The target is ornithine aminotransferase from Pentapetalae.

Target sequence: MHKLSLDISQFYRSAQLGQELRHHLLKIQQQYPNYIREVQGRGLFNAVELNSKNLCPISAYDICLQLKERVLAKPTHDTIIRLTPPLSISLDELQEASKALSDVLEHDLPKMQKAKPEHVSPTSSNICDRCIE

Starting minibinder: SEAVEAIFRAESLEEILQRMASRANEIMEEEDLERGAEKYRELVEAGKKYMLLEALANFLGVALNFLRKNAESESQRELVEEMEDISWEALR

Backbone model:
Amino acid sequence: MHKLSLDISQFYRSAQLGQELRHHLLKIQQQYPNYIREVQGRGLFNAVELNSKNLCPISAYDICLQLKERVLAKPTHDTIIRLTPPLSISLDELQEASKALSDVLEHDLPKMQKAKPEHVSPTSSNICDRCIE
Amino acid sequence: SEAVEAIFRAESLEEILQRMASRANEIMEEEDLERGAEKYRELVEAGKKYMLLEALANFLGVALNFLRKNAESESQRELVEEMEDISWEALR
Repeated sequence: MHKLSLDISQFYRSAQLGQELRHHLLKIQQQYPNYIREVQGRGLFNAVELNSKNLCPISAYDICLQLKERVLAKPTHDTIIRLTPPLSISLDELQEASKALSDVLEHDLPKMQKAKPEHVSPTSSNICDRCIE
Repeated sequence: SEAVEAIFRAESLEEILQRMASRANEIMEEEDLERGAEKYRELVEAGKKYMLLEALANFLGVALNFLRKNAESESQRELVEEMEDISWEALR
């Protein structure tokens, strides 16, 4: 029976979940060091910084769309994916979310790069903050 | 606020963590989302002042997800996004 009330045990739970998520993200970075520049985070606040040079023309927003929102992932700017899992998430669900990201990088990204024009427009705004959208 | 500042005058890590948890619970107990967000901001600023943001991140993430889940209007969702941004700025 989970309560919404926080106590010291939830402090350790948050730390555990964050550490496990970052462990998975670091393994993905080792597999795709050309796409993932840095894994960052503290507790439930986690982020992946992408190497935009190698992802061009694909942005963090495009990757988040491909994740199909089953992963609680939010693009910030063109280069950062924020990941803020709920305290109730299971370790299996964390692994599934991590695998979804890995699958997008391995299988979907090459197709997305071929399908999207390398340069959309020299005059486009390049606005990529999509937390509200 | 004086209540938030009192967290950081505790004499042990365990007491600090319990007080942080109490303040995070107050954020989630607020019926008015805007008041909850203001308490969230106060906790972030106090954590910056006392350099305890590492410990706070574990509670702030839970409180932020709660505020996000309960935001109903566009202005409330924008406020939650602001709280997320100040948290990331502080944790940098």

Plausible as they may be, all the structures and binding effects here are predictions, not measurements.

The first round makes the mutation A55->G in the binder's fourth helix, where the alanine rests against target F11. The variant should bind about as well as the baseline, which for now is the starting design. Glycine only grazes the ring, while binder M28 and V62 pick up target L4, so the methyl seems dispensable. The baseline stays.

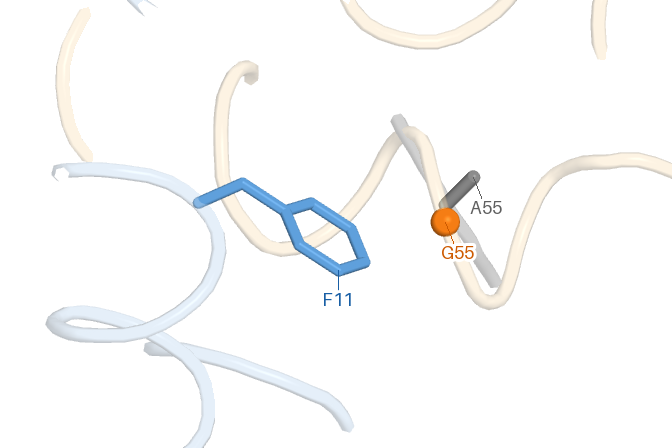
A55->G beside target F11, with the old side chain in gray, the new one in orange and target residues in blue. Each close-up shows one of several predicted models, with close polar atoms joined by dashes; only those that persist from model to model count as bonds in the text.

Next is A55->V/A57->G/N58->A/E81->D. On the target, A55 touches F11, A57 touches R42 and E81 touches I132, while N58 lies against F11, S14 and A15 and hydrogen-bonds to the last two. Basically, the set leaves predicted binding where it was, and is not kept. V55 and A58 both contact target F11, G57 makes a backbone hydrogen bond with target L44, and D81 pairs with target K74. These may offset the loss of N58's hydrogen bonds and of binder E54's salt bridge to target R42.

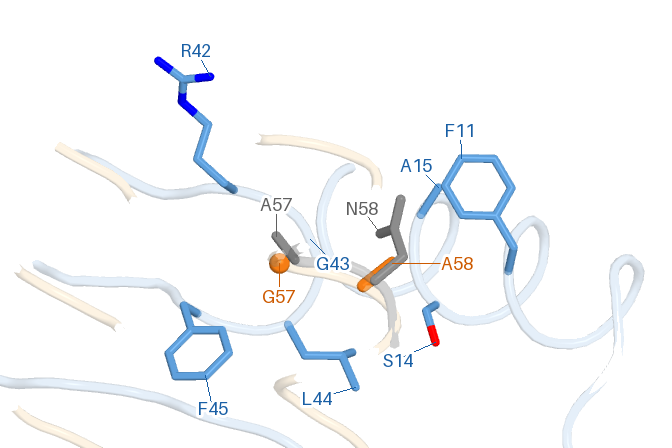
N58->A and A57->G near target F11, S14, A15, R42 and L44.

N58->D changes only that asparagine, on the target's F11/S14/A15 patch. In terms of predicted binding, it is a step backward from the baseline. Aspartate covers the same residues and still hydrogen-bonds to target S14, but loses the bond to the A15 backbone. A charge is probably costly to bury on this largely nonpolar surface.

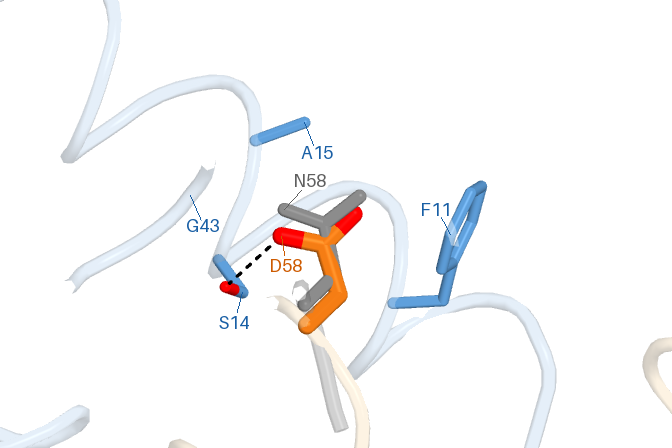
N58->D against target F11, S14 and A15.

L17->V/N25->A moves to the binder's second helix, where L17 leans on target F11, and N25 contacts target S5 and L6 and hydrogen-bonds to the L6 backbone. Modelled binding is weaker than the baseline's, and no reliable pose emerges. Shortening both side chains plausibly loosens the hold on the target's N-terminal segment, though either could be responsible.

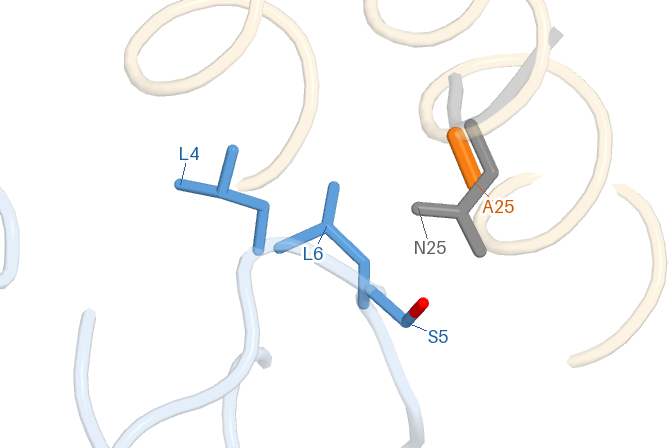
N25->A, laid onto the baseline pose, with target L4, S5 and L6.

L17->D/A21->F/N25->V/E54->A revisits both positions and adds A21, which touches target L6 and D7, and E54, the partner of target R42. This variant should bind less tightly than the baseline. The model cannot place it with confidence, so we can only suspect the charge near target F11, the added bulk at 21 or the missing polar groups.

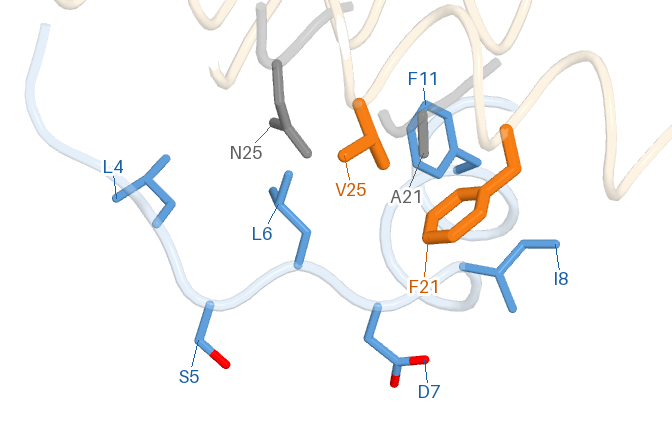
A21->F and N25->V along target L4 to I8 and F11.

Q18->M replaces a glutamine that just brushes target I8. Basically, it pushes computed binding nowhere. Methionine does settle against the isoleucine, but the contact appears too peripheral to matter, and Q18 stays.

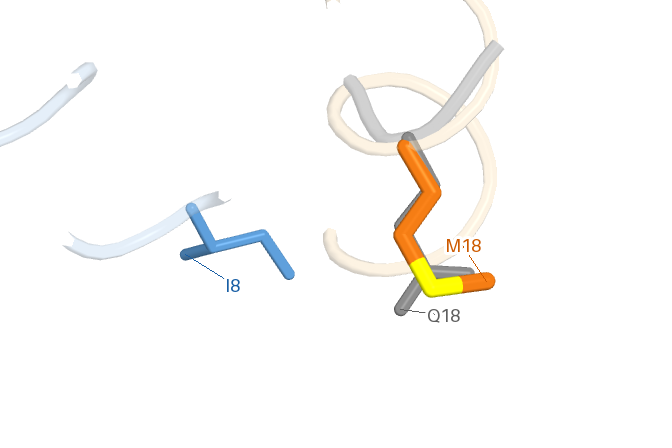
Q18->M next to target I8.

N58->V puts a branched hydrocarbon in place of the asparagine bonded to target S14 and A15. For predicted binding, this is neither a gain nor a loss, and the baseline is unchanged. Valine covers target F11, S14 and A15 without those hydrogen bonds. They therefore look expendable, which points to charge as the trouble with aspartate.

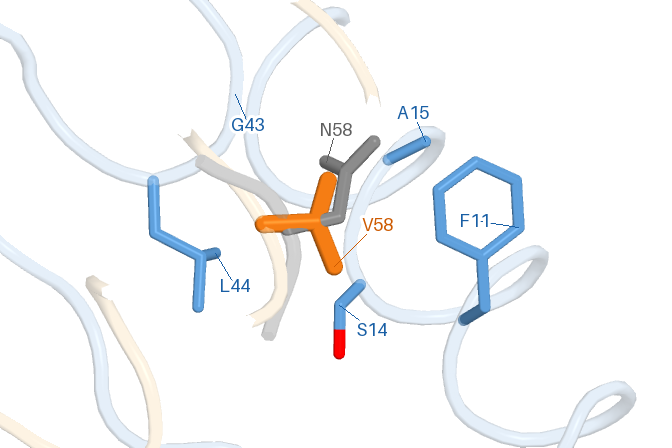
N58->V against target F11, S14 and A15.

M28->V alters a methionine that lies on target L6. Here the computed binding is weaker than that of the baseline. Valine loses L6 and scarcely reaches target L4, and new contacts elsewhere, such as binder E29 with target K3, do not compensate. The methionine's length is probably what counts.

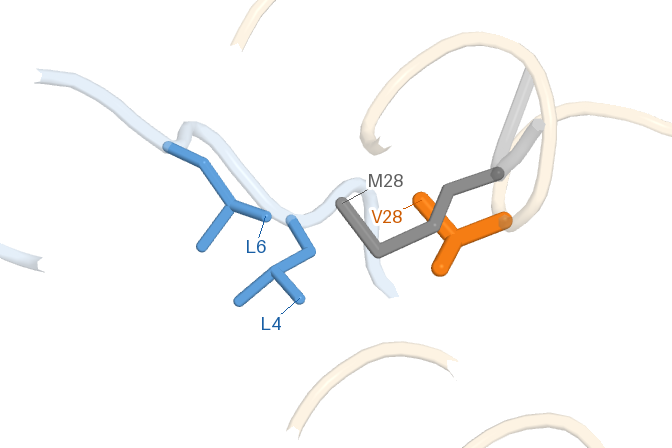
M28->V near target L4 and L6.

N58->D/V62->A pairs the aspartate on the target's F11/S14/A15 patch with a change at V62, which touches target L6 and L87. The variant should bind less tightly than the baseline, and has no trustworthy pose. Aspartate was already unfavorable alone, and trimming the valine may also leave a gap beside the two leucines.

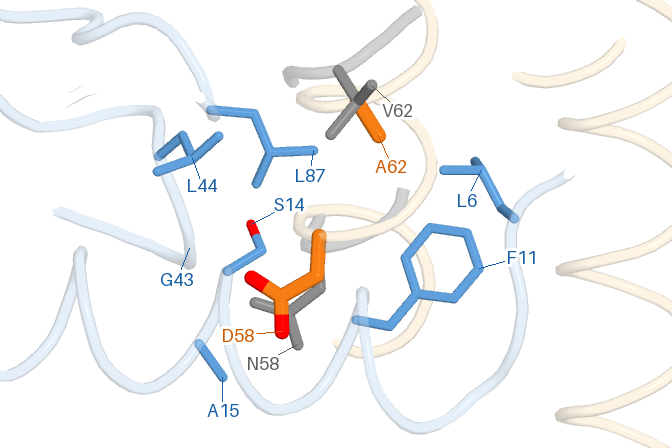
N58->D and V62->A with target L6, F11, S14, A15 and L87.

N58->A/S87->T changes the same asparagine along with a serine in the binder's fifth helix that touches target F45. Basically, the pair pushes predicted binding upward, and becomes the baseline. A58 keeps target F11 and the backbone hydrogen bond to S14, and T87 stays on F45. Binder L53 gains target R42, E54 gains F11, and A57 bonds backbone to backbone with L44. Alanine may let the helix sit closer while threonine offers the ring more surface, but neither is tested alone.

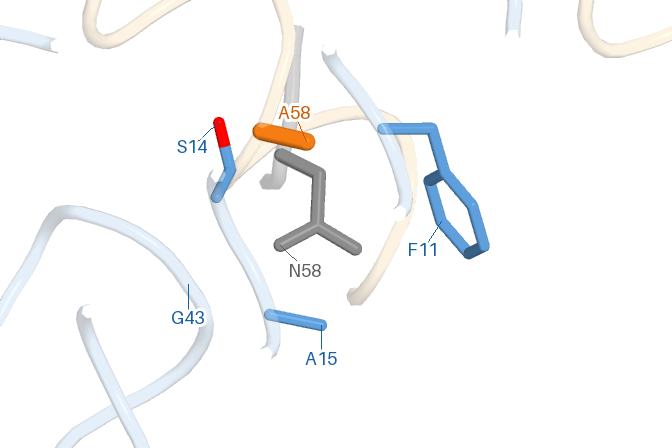
N58->A with target F11, S14, A15 and G43.

On that background comes L56->M/F66->L/E81->R/W88->K. L56 skims target F45, F66 touches target H2, E81 now pairs with target K74, and W88 spans target F45, N46, A47 and R82. In terms of predicted binding, this is a long step backward, with no dependable pose. Placing positive charges near target K74 and R82 while removing two aromatic rings is a likely cause, though the mutations cannot be separated.

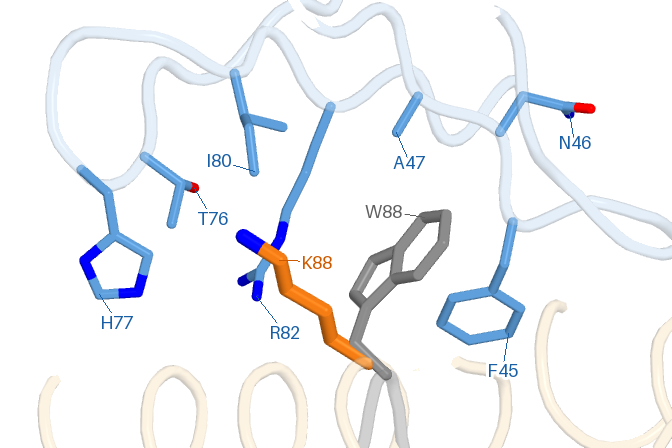
W88->K, laid onto the baseline pose, with target F45, N46, A47 and R82.

The next round is A24->L/N25->E/N65->Q/W88->F. A24 hardly reaches target L6, N25 and N65 hydrogen-bond to the backbones of target L6 and P85 respectively, and W88 covers the target's F45 and R82 region. Modelled binding is far stronger than that of the baseline, and all four mutations carry forward.

The pose shifts. Binder L24 and A21 now meet target L4, and E25 lies along target K3 and L4, bonding to the L4 backbone. Binder L13 takes up target F11, and L17 trades target I8 for L6. Q65 reaches the backbones of both target P85 and L87, while F88 keeps target F45, N46 and R82 and adds T84. A better fit to the target's N-terminal segment may contribute, but the credit belongs to the set.

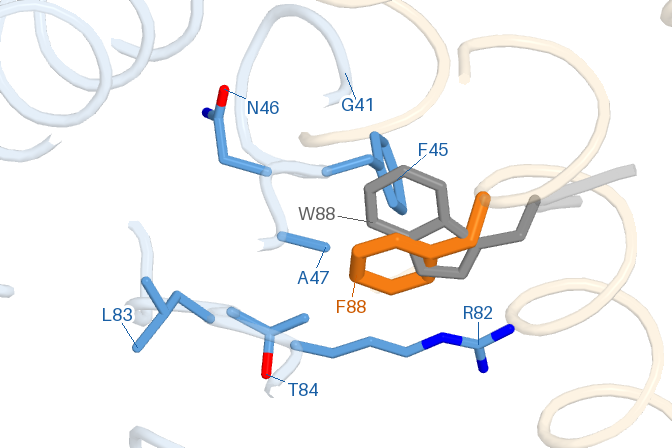
W88->F among target F45, N46, R82 and T84.

L13->F/F59->E/A63->Y/Q65->L follows. On the target, L13 touches F11, F59 touches L6 and F11, A63 grazes L4, and Q65 bonds to the P85 and L87 backbones. This variant should bind much less tightly than the baseline. F13 finds no stable contact, E59 loses target L6 and brings a charge against F11, and L65 touches target L87 but cannot replace the glutamine's hydrogen bonds. Y63 reaches target L4 and F11, apparently too little to make up for the rest.

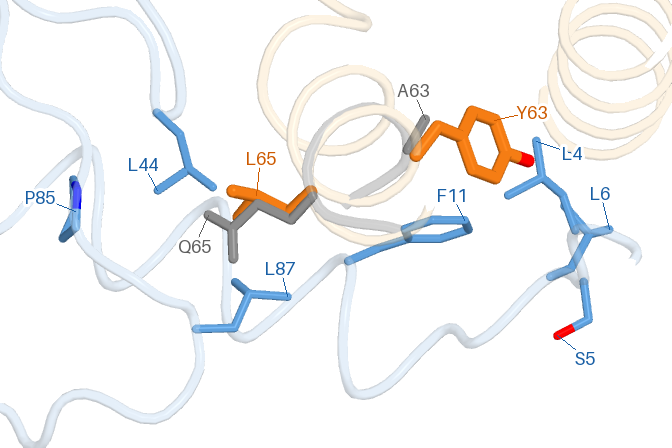
Q65->L and A63->Y with target L4, F11, P85 and L87.

A57->G, this time alone, removes a methyl that rests on target R42. Basically, it pushes computed binding upward, and joins the baseline. G57 makes a backbone hydrogen bond with target L44, and binder E54 switches its salt bridge from target R42 to R22 while bonding to the G43 backbone. Glycine probably eases the approach to this loop. The benefit may depend on context, since alanine made the L44 bond in an earlier pose and the second round's glycine came with no net gain.

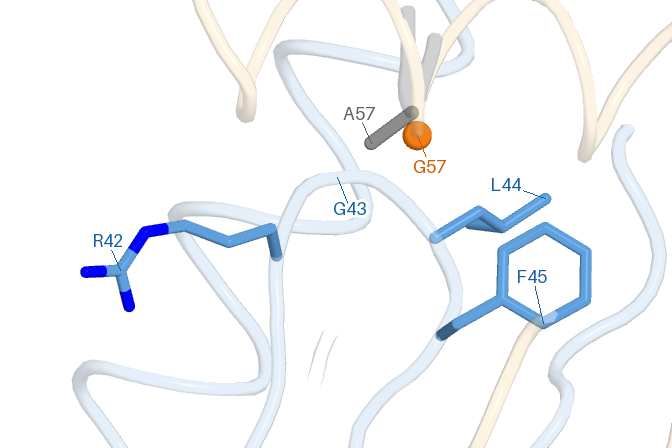
A57->G beside the target loop from R42 to F45.

In G61->M/Q65->M/N70->W/T87->I, the original G61 lightly touches target S14, L44 and F45, Q65 bonds to the target backbone at P85 and L87, N70 contacts target H2, and T87 contacts target F45. For predicted binding, this is a large step backward, and no convincing pose is found. Methionine may not fit where glycine sat, and the glutamine's amide is gone again, but neither explanation is isolated.

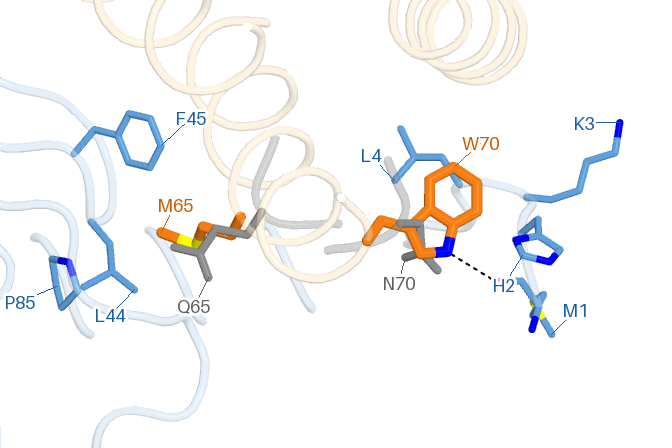
Q65->M and N70->W with target H2, L44, F45 and P85.

A55->I/L91->Q changes the alanine on target F11 and a leucine lying on target R42 and F45. The modelled binding is far weaker than the baseline's. I55 still touches F11, while Q91 gives up F45 for target G41 and a bond to the R42 backbone. The pose moves, breaking binder L13's contact with target F11 and the hold of binder A21 and E25 on target L4. Lost cover on F45 or crowding at 55 could be responsible, although valine at 55 was tolerated in an earlier combination.

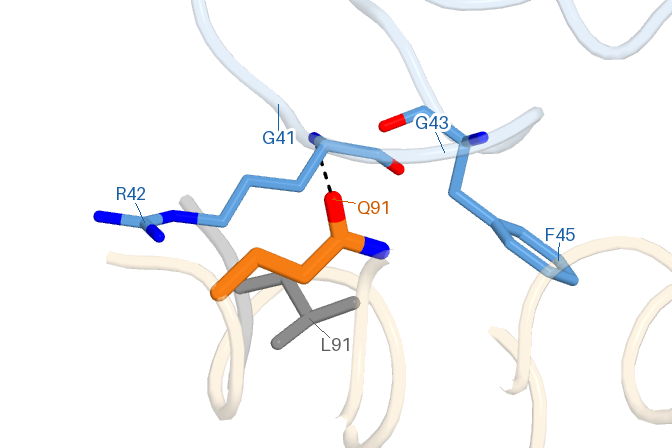
L91->Q near target G41, R42, G43 and F45.

The best design thus carries A24->L/N25->E/A57->G/N58->A/N65->Q/S87->T/W88->F. It is predicted to bind far more tightly than the start, with a confidently modelled interface.

Final minibinder: SEAVEAIFRAESLEEILQRMASRLEEIMEEEDLERGAEKYRELVEAGKKYMLLEALGAFLGVALQFLRKNAESESQRELVEEMEDITFEALR

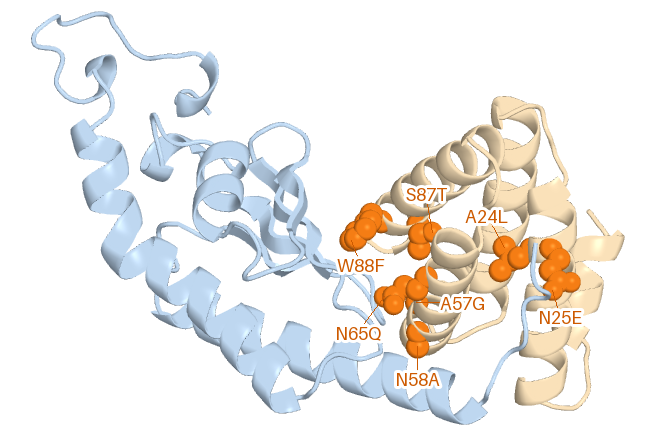
The final complex, with the target in pale blue, the binder in pale orange and the side chains that differ from the start as orange spheres.

For this target, the predictions favor nonpolar cover over three areas. Target L4, L6 and F11 take binder L13, L17, A21, L24 and F59, with a long methionine preferred over valine nearby at 28. Target F45 takes binder L60, L64, T87, F88 and L91. Between them, the target's S14, A15 and L44 suit a compact helix face, with glycine at binder 57 and 61 and a small uncharged residue at 58.

The favored polar groups are binder E25 and Q65, which bond to exposed target backbone, and the acids E54, facing target R22, and D85 and E89, facing target R82. The predictions argue against aspartate at 58. Less firmly, because these mutations came in groups, they disfavor charges against target F11, positive residues near target K74 and R82, bulk at binder 61, and giving up the amide at 65 or the leucine at 91.